The target is a Surface-adhesin protein E-like domain-containing protein from Burkholderiaceae.

Target sequence: MKRTVTVLLLVAASAAFAAPQRAQWTEIGHGAGGSLAYETTTLKHQGSRVLVWVRLTYIPDQHDATGTYDGQLYHVSIDCANDMIGFRGVSNTLRGVTVSSSDLQTDGDQIEPDSVFYYVEQAVCK

Starting minibinder sequence: MRRRYRDIRLESVEPHDGGYRYRFRLTRNDGRESRATVDTPGDPAAAVEAVRAIDLVDNDPPPL

Computed backbone of the complex, before any changes:
């Protein structure tokens, strides 16, 4: 009589890039529709550039082709000298859990006055 | 809600590192062009939504 012990070890591959596990968020602003913050523990200066995680939260829940989310995380490179932004990652979150994530590489774009990332630039390029 | 780009065009999809690499051509409202590369292991919908997320200059909700 043959006994087969099948132990299926699902080795979860290392996750793609994610926001810091022990993030510290500094709030830039909030209102009835949500909030804006940036992460301070992994913020990096590379010359005139700042690499930083940015968090948006939303009230009410948002929907797109990937599903429902109440937050977004942006990994951005801000060129403080030229007022430019490049995107390196975008994640949607729901109740603090990542529900979608993509790695990005964009050409730099001008930061528009009074945009979300204008206020991030003002906060991090001091 | 404001848009950063007047046109977003997918130019290519290729296998990359166990997933897919999507290349977009982005046309700004003034006609200038730029490019975005999106790497995702999964659903092509995630790549499109990542580009749409950066297309917005301001998301509603932070009235600062």
């Amino acid at each position: 009589m043959k006994r087969t012990v099948t132990v299926l070890l699902l080795v979860a591959a290392s996750a793609a890039f994610a926001a810091p596990q022990r993030a510290q968020w500094t709030e830039i602003g909030h209102g009835a529709g949500g909030s804006l913050a940036y992460e301070t523990t992994t913020l990096k200066h590379q010359g005139s550039r700042v690499l930083v995680w940015v968090r948006l939260t939303y009230i009410p829940d948002q929907h797109d082709a990937t599903g429902t989310y109440d937050g977004q995380l942006y990994h951005v490179s801000i060129d403080c000298a030229n007022d430019m932004i490049g995107f390196r990652g975008v994640s949607n979150t729901l109740r603090g859990v990542t529900v979608s994530s993509s790695d990005l590489q964009t050409d730099g774009d001008q930061i528009e006055p009074d945009s979300v990332f204008y206020y991030v630039e003002q906060a991090v390029c001091k | 809600m404001r848009r950063r780009y007047r046109d977003i065009r997918l130019e290519s999809v290729e296998p990359h590192d166990g997933g897919y690499r999507y290349r977009f051509r982005l046309t700004r409202n003034d006609g200038r062009e730029s490019r975005a590369t999106v790497d995702t292991p999964g659903d092509p919908a995630a790549a499109v939504e990542a580009v749409r997320a950066i297309d917005l200059v301001d998301n509603d909700p932070p009235p600062l």

Every structure and outcome here is a computational prediction; none was measured.

## Round 1: Y5I/R35P

In the binder, Tyr5 rests against target Asp109 and hydrogen-bonds to it, while Arg35, on the third strand, pairs its backbone with target Asp107. Y5I/R35P is predicted to be strongly deleterious, leaving no reliable binding pose. Proline lacks an amide hydrogen and may spoil the strand pairing, although the loss of tyrosine could also matter.

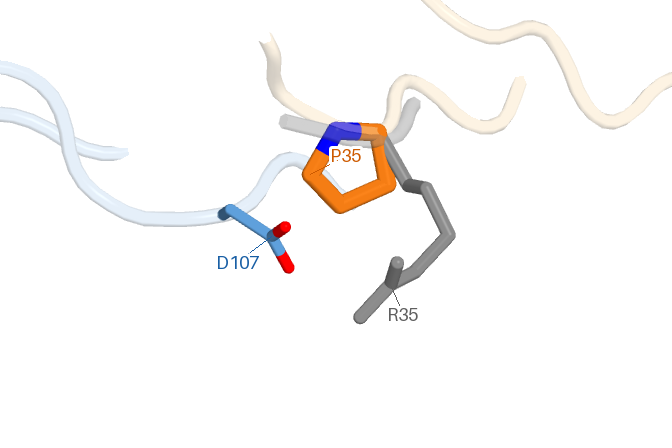
R35P overlaid on the earlier pose near target Asp107, with the old side chain gray, the new one orange and the target blue. Each close-up shows one of several predicted models, with close polar atoms joined by dashes; the text counts only contacts that most of the models share.

## Round 2: R4E

R4E reverses the charge of a binder loop residue that only grazes target Ile85, Asp109, Gln110 and Phe117. It is predicted to destabilize the complex severely, and the binder's placement becomes uncertain. Such faint contacts explain little, but glutamate may be repelled by target Asp109.

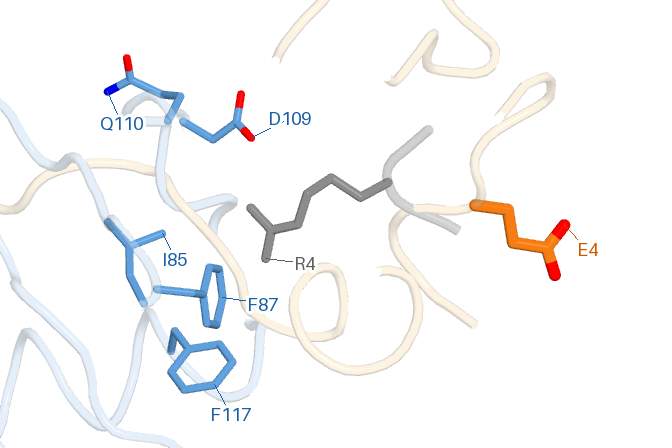
R4E overlaid on the earlier pose, with target Ile85, Asp109, Gln110 and Phe117.

## Round 3: I54F

Ile54, on the binder's helix, leans on target Phe87. Replacing it with phenylalanine is predicted to be highly deleterious, and no convincing pose emerges. Pairing two aromatic rings can be favorable, but this site probably lacks room for a second one.

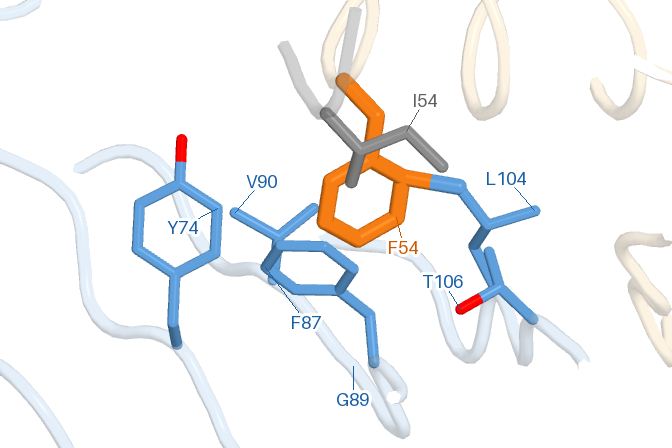
I54F among target Tyr74, Phe87, Val90 and Leu104.

## Round 4: Y5H/V38F

This round alters binder Tyr5, the partner of target Asp109, and binder Val38, which reaches from the third strand to target Leu104. The pair is predicted to destabilize the complex greatly. The binder has no dependable placement; crowding at position 38 is plausible, but the two effects cannot be separated.

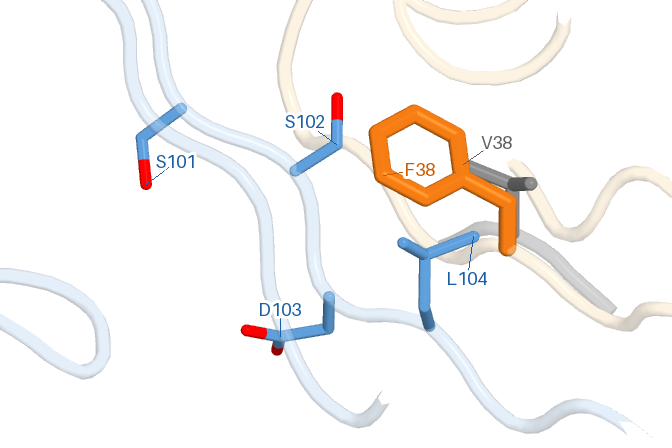
V38F overlaid on the earlier pose, beside target Ser101 through Leu104.

## Round 5: V38M

Binder Val38, against target Leu104, now changes alone to methionine. The mutation is predicted to be strongly deleterious, again without a trustworthy pose. Both residues are hydrophobic, so shape is the likelier issue: short, β-branched valine suits a strand and may fit where a longer chain cannot.

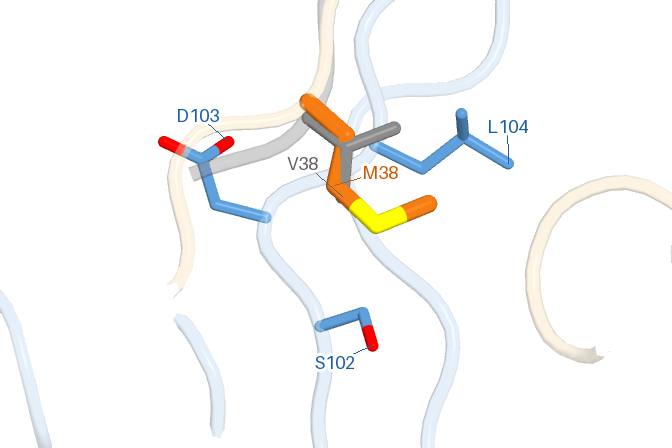
V38M beside target Ser102, Asp103 and Leu104.

## Round 6: R35L/E49D

Binder Arg35 bonds through its backbone to target Asp107. Glu49, on the binder's helix, lies along target Asp64, Ala65 and Thr66 and hydrogen-bonds to the Ala65 backbone. R35L/E49D is predicted to destabilize the complex markedly.

Leu35 keeps the backbone bonds, but Asp49 touches only Thr66, and the salt bridge from binder Arg28 to target Asp109 disappears. Aspartate's shorter reach may contribute, though neither mutation is tested alone.

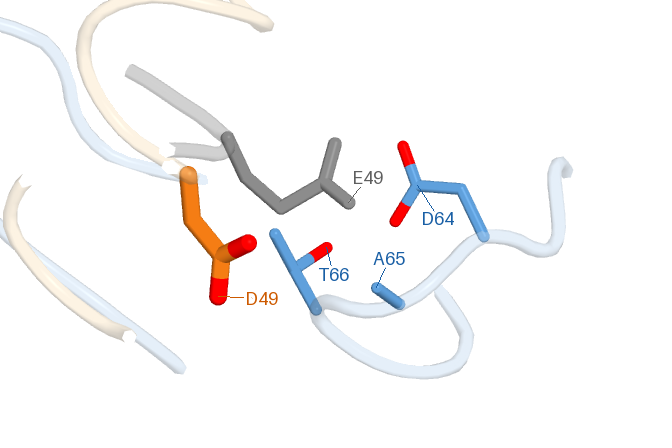
E49D beside target Asp64, Ala65 and Thr66.

## Round 7: A36T

Ala36, on the binder's third strand, only brushes target Gln105 and Thr106. Threonine here is predicted to be highly deleterious, with no well-defined complex. Threonine usually suits strands, and the contacts do not explain the result; its extra bulk may be hard to accommodate.

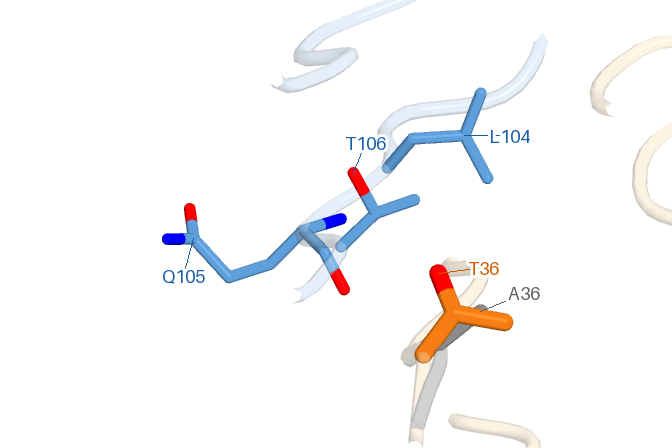
A36T overlaid on the earlier pose, with target Leu104, Gln105 and Thr106.

## Round 8: R28L/P61N

Arg28, on the binder's second strand, forms a salt bridge with target Asp109, and Pro61, in the binder's tail, sits against target Gly33, Gly34 and Tyr58. R28L/P61N is predicted to destabilize the complex severely, leaving the pose unresolved. Losing either the charge pair or proline's rigidity could be responsible.

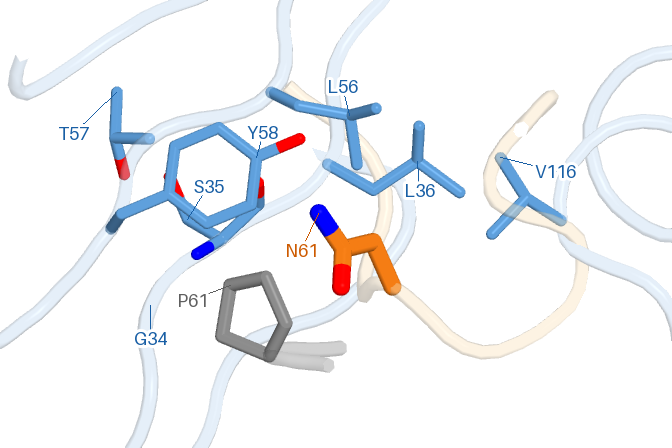
P61N overlaid on the earlier pose, near target Gly34, Leu56, Tyr58 and Val116.

## Round 9: D58G

The current lead is still the starting design, whose helix residue Asp58 makes only glancing contact with target Asp114, Ser115 and Val116. D58G is predicted to be beneficial, and this variant becomes the current lead.

The Gly58 backbone hydrogen-bonds to target Ser115. Binder Val57 gains packing against target Tyr74 and Val116, and binder Asp60 pairs its backbone with Val116, although the tail gives up some contacts. Removing a negative charge near Asp114 may let this segment settle closer.

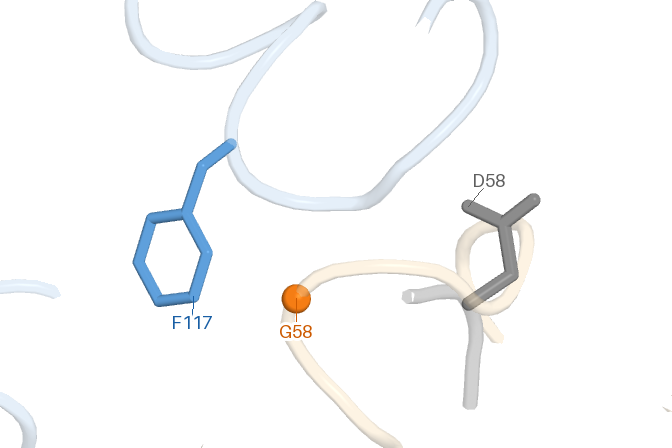
D58G near target Phe117, with the old binder overlaid on the new pose.

## Round 10: A53S/G58L

On the binder's helix, Ala53 touches target Tyr74, and Gly58 has its backbone bond to target Ser115. A53S/G58L is predicted to stabilize the complex, and both mutations are carried forward in the current lead.

Ser53 hydrogen-bonds to target Gln72 and, through its backbone, to Tyr74. Leu58 trades the Ser115 bond for packing against target Phe87 and Asp109. Binder Ile54 now also reaches target Leu104, and binder Val57 reaches Phe87. A small polar group and a larger hydrophobic cluster may both help, but their shares are unknown.

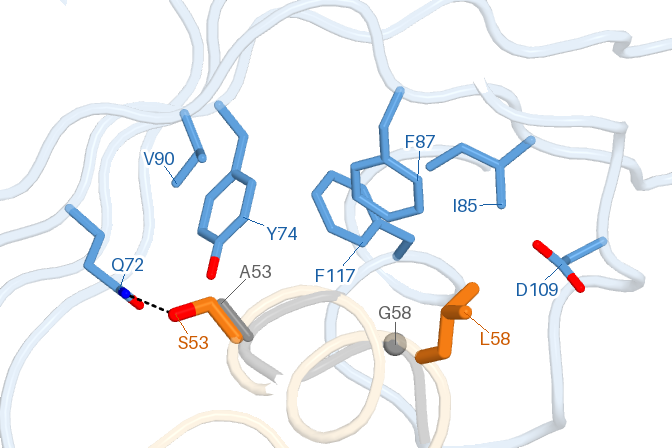
A53S/G58L with target Gln72, Tyr74, Phe87 and Asp109.

## Round 11: A50E

Binder Ala50, on the helix, lightly touches target Val90, Ser102 and Leu104. A50E is predicted to be strongly deleterious. Glu50 gains a hydrogen bond to Ser102, but binder Thr40 and Glu49 lose theirs to the backbones of target Ser101 and Ala65. A long, charged side chain probably fits poorly in this partly nonpolar space.

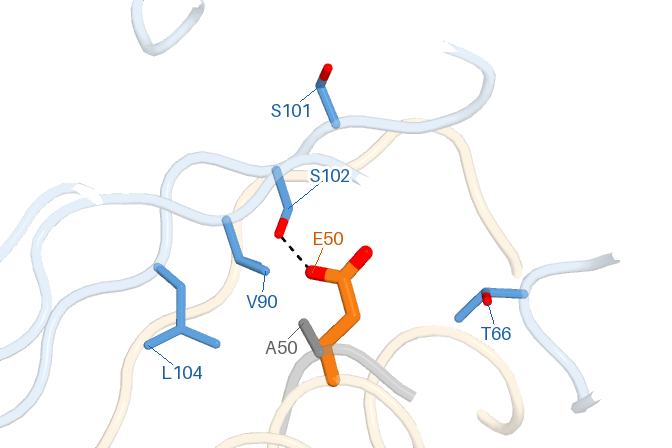
A50E among target Thr66, Val90, Ser102 and Leu104.

## Round 12: I54E

In the current lead, Ile54 nestles against target Phe87 and Leu104. Glutamate in its place is predicted to destabilize the complex greatly, and no credible pose remains. The likely cost is stripping water from a carboxylate beside hydrophobic residues that cannot compensate for it.

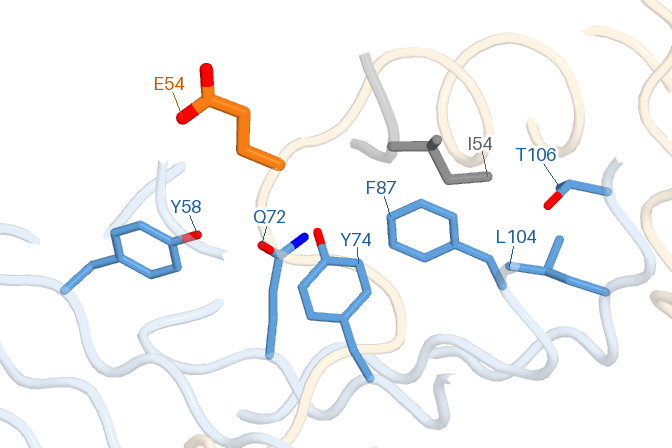
I54E overlaid on the earlier pose, with target Tyr74, Phe87 and Leu104.

## Round 13: T40V/I54V

Thr40, on the binder's third strand, hydrogen-bonds to the backbone of target Ser101 and touches Ser102, while binder Ile54 contacts target Phe87 and Leu104. Changing both to valine is predicted to be highly deleterious.

The binder shifts: Val40 has no lasting contact, Val54 keeps only Leu104, and binder Asp39 loses its backbone pairing with target Asp103. The missing hydroxyl, the shorter helix side chain or both may be the cause.

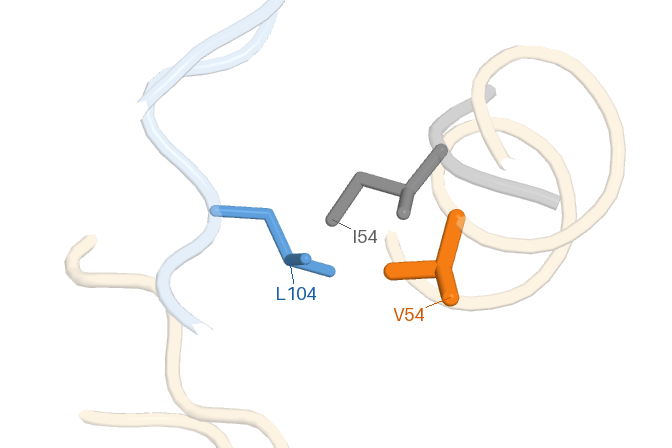
I54V beside target Leu104, with the old binder overlaid on the new pose.

## Round 14: E49N

Binder Glu49 contacts the target loop from Asp64 to Thr66, placing two negative charges close together. E49N is predicted to be neutral, and the current lead is unchanged.

Asn49 still touches Asp64 and Thr66 but loses the bond to target Ala65, while binder Arg4 gains salt bridges to target Asp109 and Glu112. Better electrostatics may roughly offset the lost hydrogen bond.

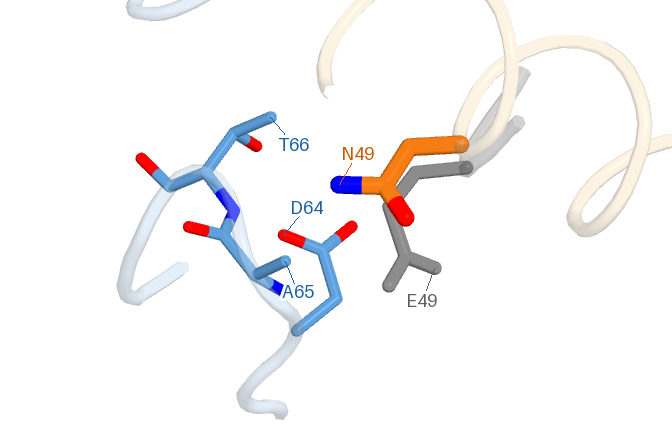
E49N beside target Asp64, Ala65 and Thr66.

## Round 15: E49K/L58F

Here binder Glu49, near target Asp64, becomes positive, and binder Leu58, against target Phe87 and Asp109, becomes aromatic. The combination is predicted to destabilize the complex sharply.

Lys49 touches only target Thr66, forming no salt bridge, and Phe58 meets target Ile85 and Phe87. The pose moves, and binder Val38 and Thr40 lose their contacts. Either mutation could be displacing the third strand.

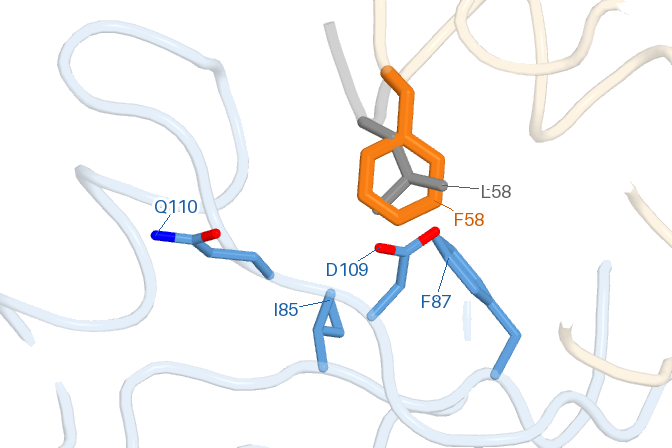
L58F with target Ile85, Phe87, Asp109 and Gln110.

## Round 16: V57W

Val57, on the binder's helix, is surrounded by target Tyr74, Phe87, Val116 and Phe117. V57W is predicted to be strongly deleterious. Trp57 retains these partners except Phe87, while binder Val38 and Thr40 lose their hold on the target strand. The large ring probably acts as a wedge, disturbing contacts some distance away.

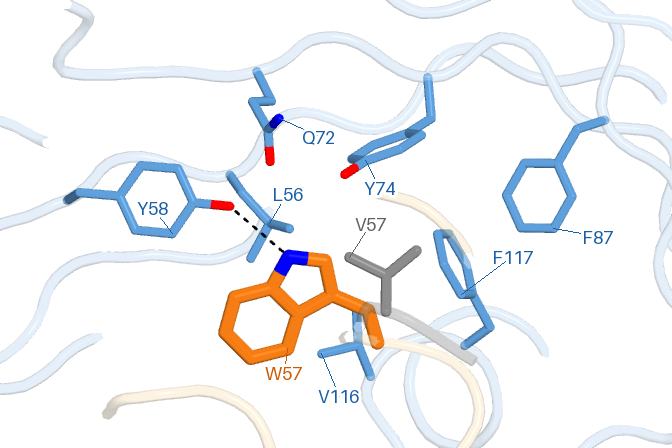
V57W among target Tyr74, Phe87, Val116 and Phe117.

## Round 17: E49F

E49F puts an aromatic ring where binder Glu49 meets target Asp64, Ala65 and Thr66. It is predicted to destabilize the complex substantially.

Phe49 keeps Thr66 and turns toward target Ser100 through Ser102. The binder shifts, and its Asp39 and Thr40 lose their hydrogen bonds to the target strand. Since asparagine is tolerated, the ring's bulk or hydrophobicity is a likelier cause than the missing charge.

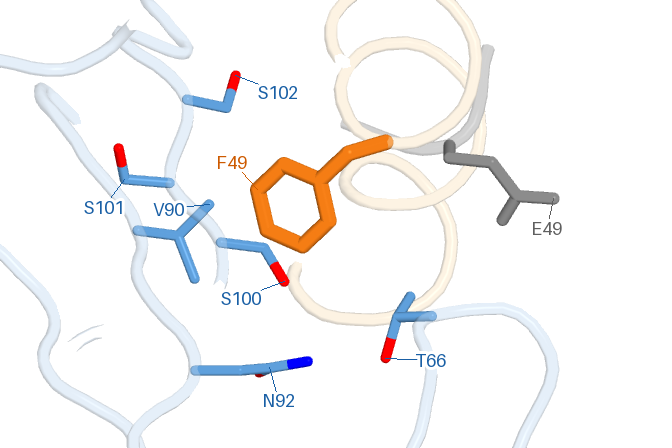
E49F near target Thr66 and Ser100 through Ser102, with the old binder overlaid on the new pose.

## Round 18: I54Y

Binder Ile54, against target Phe87 and Leu104, is replaced by tyrosine. This mutation is predicted to be highly deleterious.

Tyr54 keeps both partners, adds target Thr106 and hydrogen-bonds to target Asp109. However, binder Val38 leaves Leu104, and binder Glu49 loses its bond to target Ala65. As with phenylalanine, the ring seems too large, and richer local contacts do not make up for it.

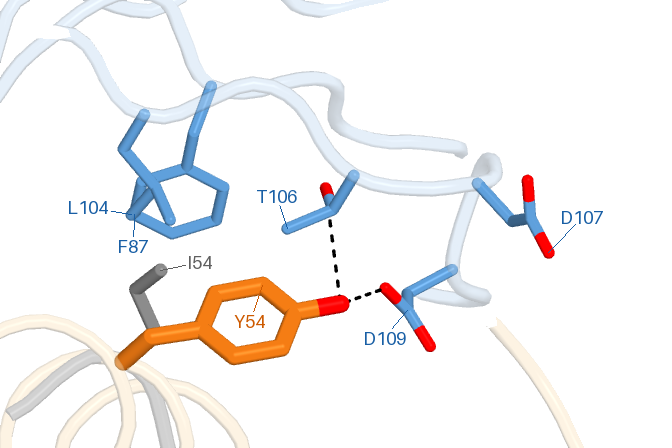
I54Y with target Phe87, Leu104, Thr106 and Asp109.

## Round 19: S53R

Binder Ser53 hydrogen-bonds to target Gln72 and, through its backbone, to Tyr74. S53R is predicted to be deleterious, so serine stays.

Arg53 forms a salt bridge with target Asp64, hydrogen-bonds to target Tyr69 and lies against Gln72 and Tyr74. Yet binder Thr40 loses its contacts, and binder Glu49 loses its bond to target Ala65. These losses appear to outweigh the new charge pair.

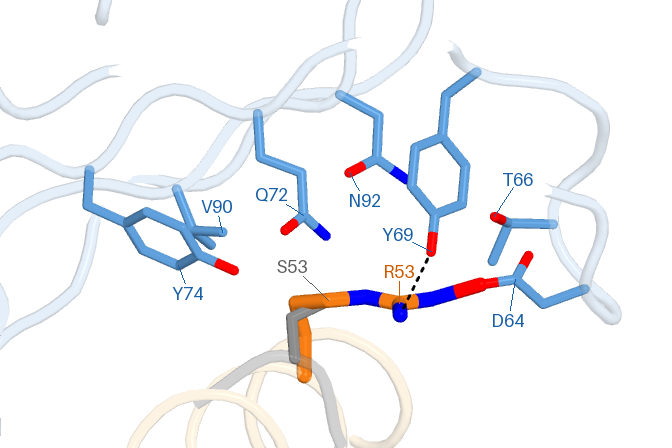
S53R among target Asp64, Tyr69, Gln72 and Tyr74.

## What the predictions favor

The best design comes from round 10. It carries A53S/D58L relative to the start and is predicted to form a far more stable complex.

Final sequence: MRRRYRDIRLESVEPHDGGYRYRFRLTRNDGRESRATVDTPGDPAAAVEAVRSIDLVLNDPPPL

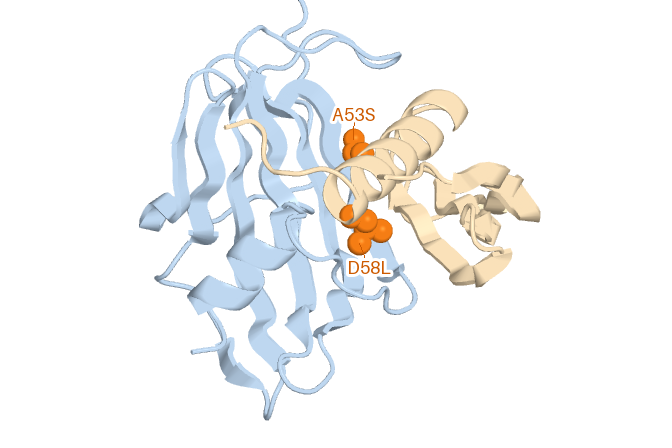
The final complex, with the target pale blue, the binder pale orange and the A53S/D58L side chains as orange spheres.

The predictions favor a binder that pairs a strand with the target and seats a helix beside it. The backbones of binder Arg35, Thr37 and Asp39 bond to target Asp107, Gln105 and Asp103. Compact side chains suit this strand: alanine at 36, valine at 38 against target Leu104, and threonine at 40 bonding to target Ser101.

On the helix, medium-sized aliphatic residues are favored: Ile54, Val57 and Leu58 cover the hydrophobic patch around target Phe87. Small side chains suit binder positions 50 and 53, with Ser53 bonding to target Gln72, while position 49 accepts glutamate or asparagine. At the edges, binder Arg28 pairs with target Asp109, and the binder's tail makes backbone bonds from Asp60 and Pro63 to target Val116 and Gly34.

The predictions argue against glutamate at binder positions 4, 50 and 54, aromatic rings at 49, 54 and 57, larger residues at 36 and 38, and arginine at 53. Above all, they disfavor gaining a local contact at the expense of the third strand's fit.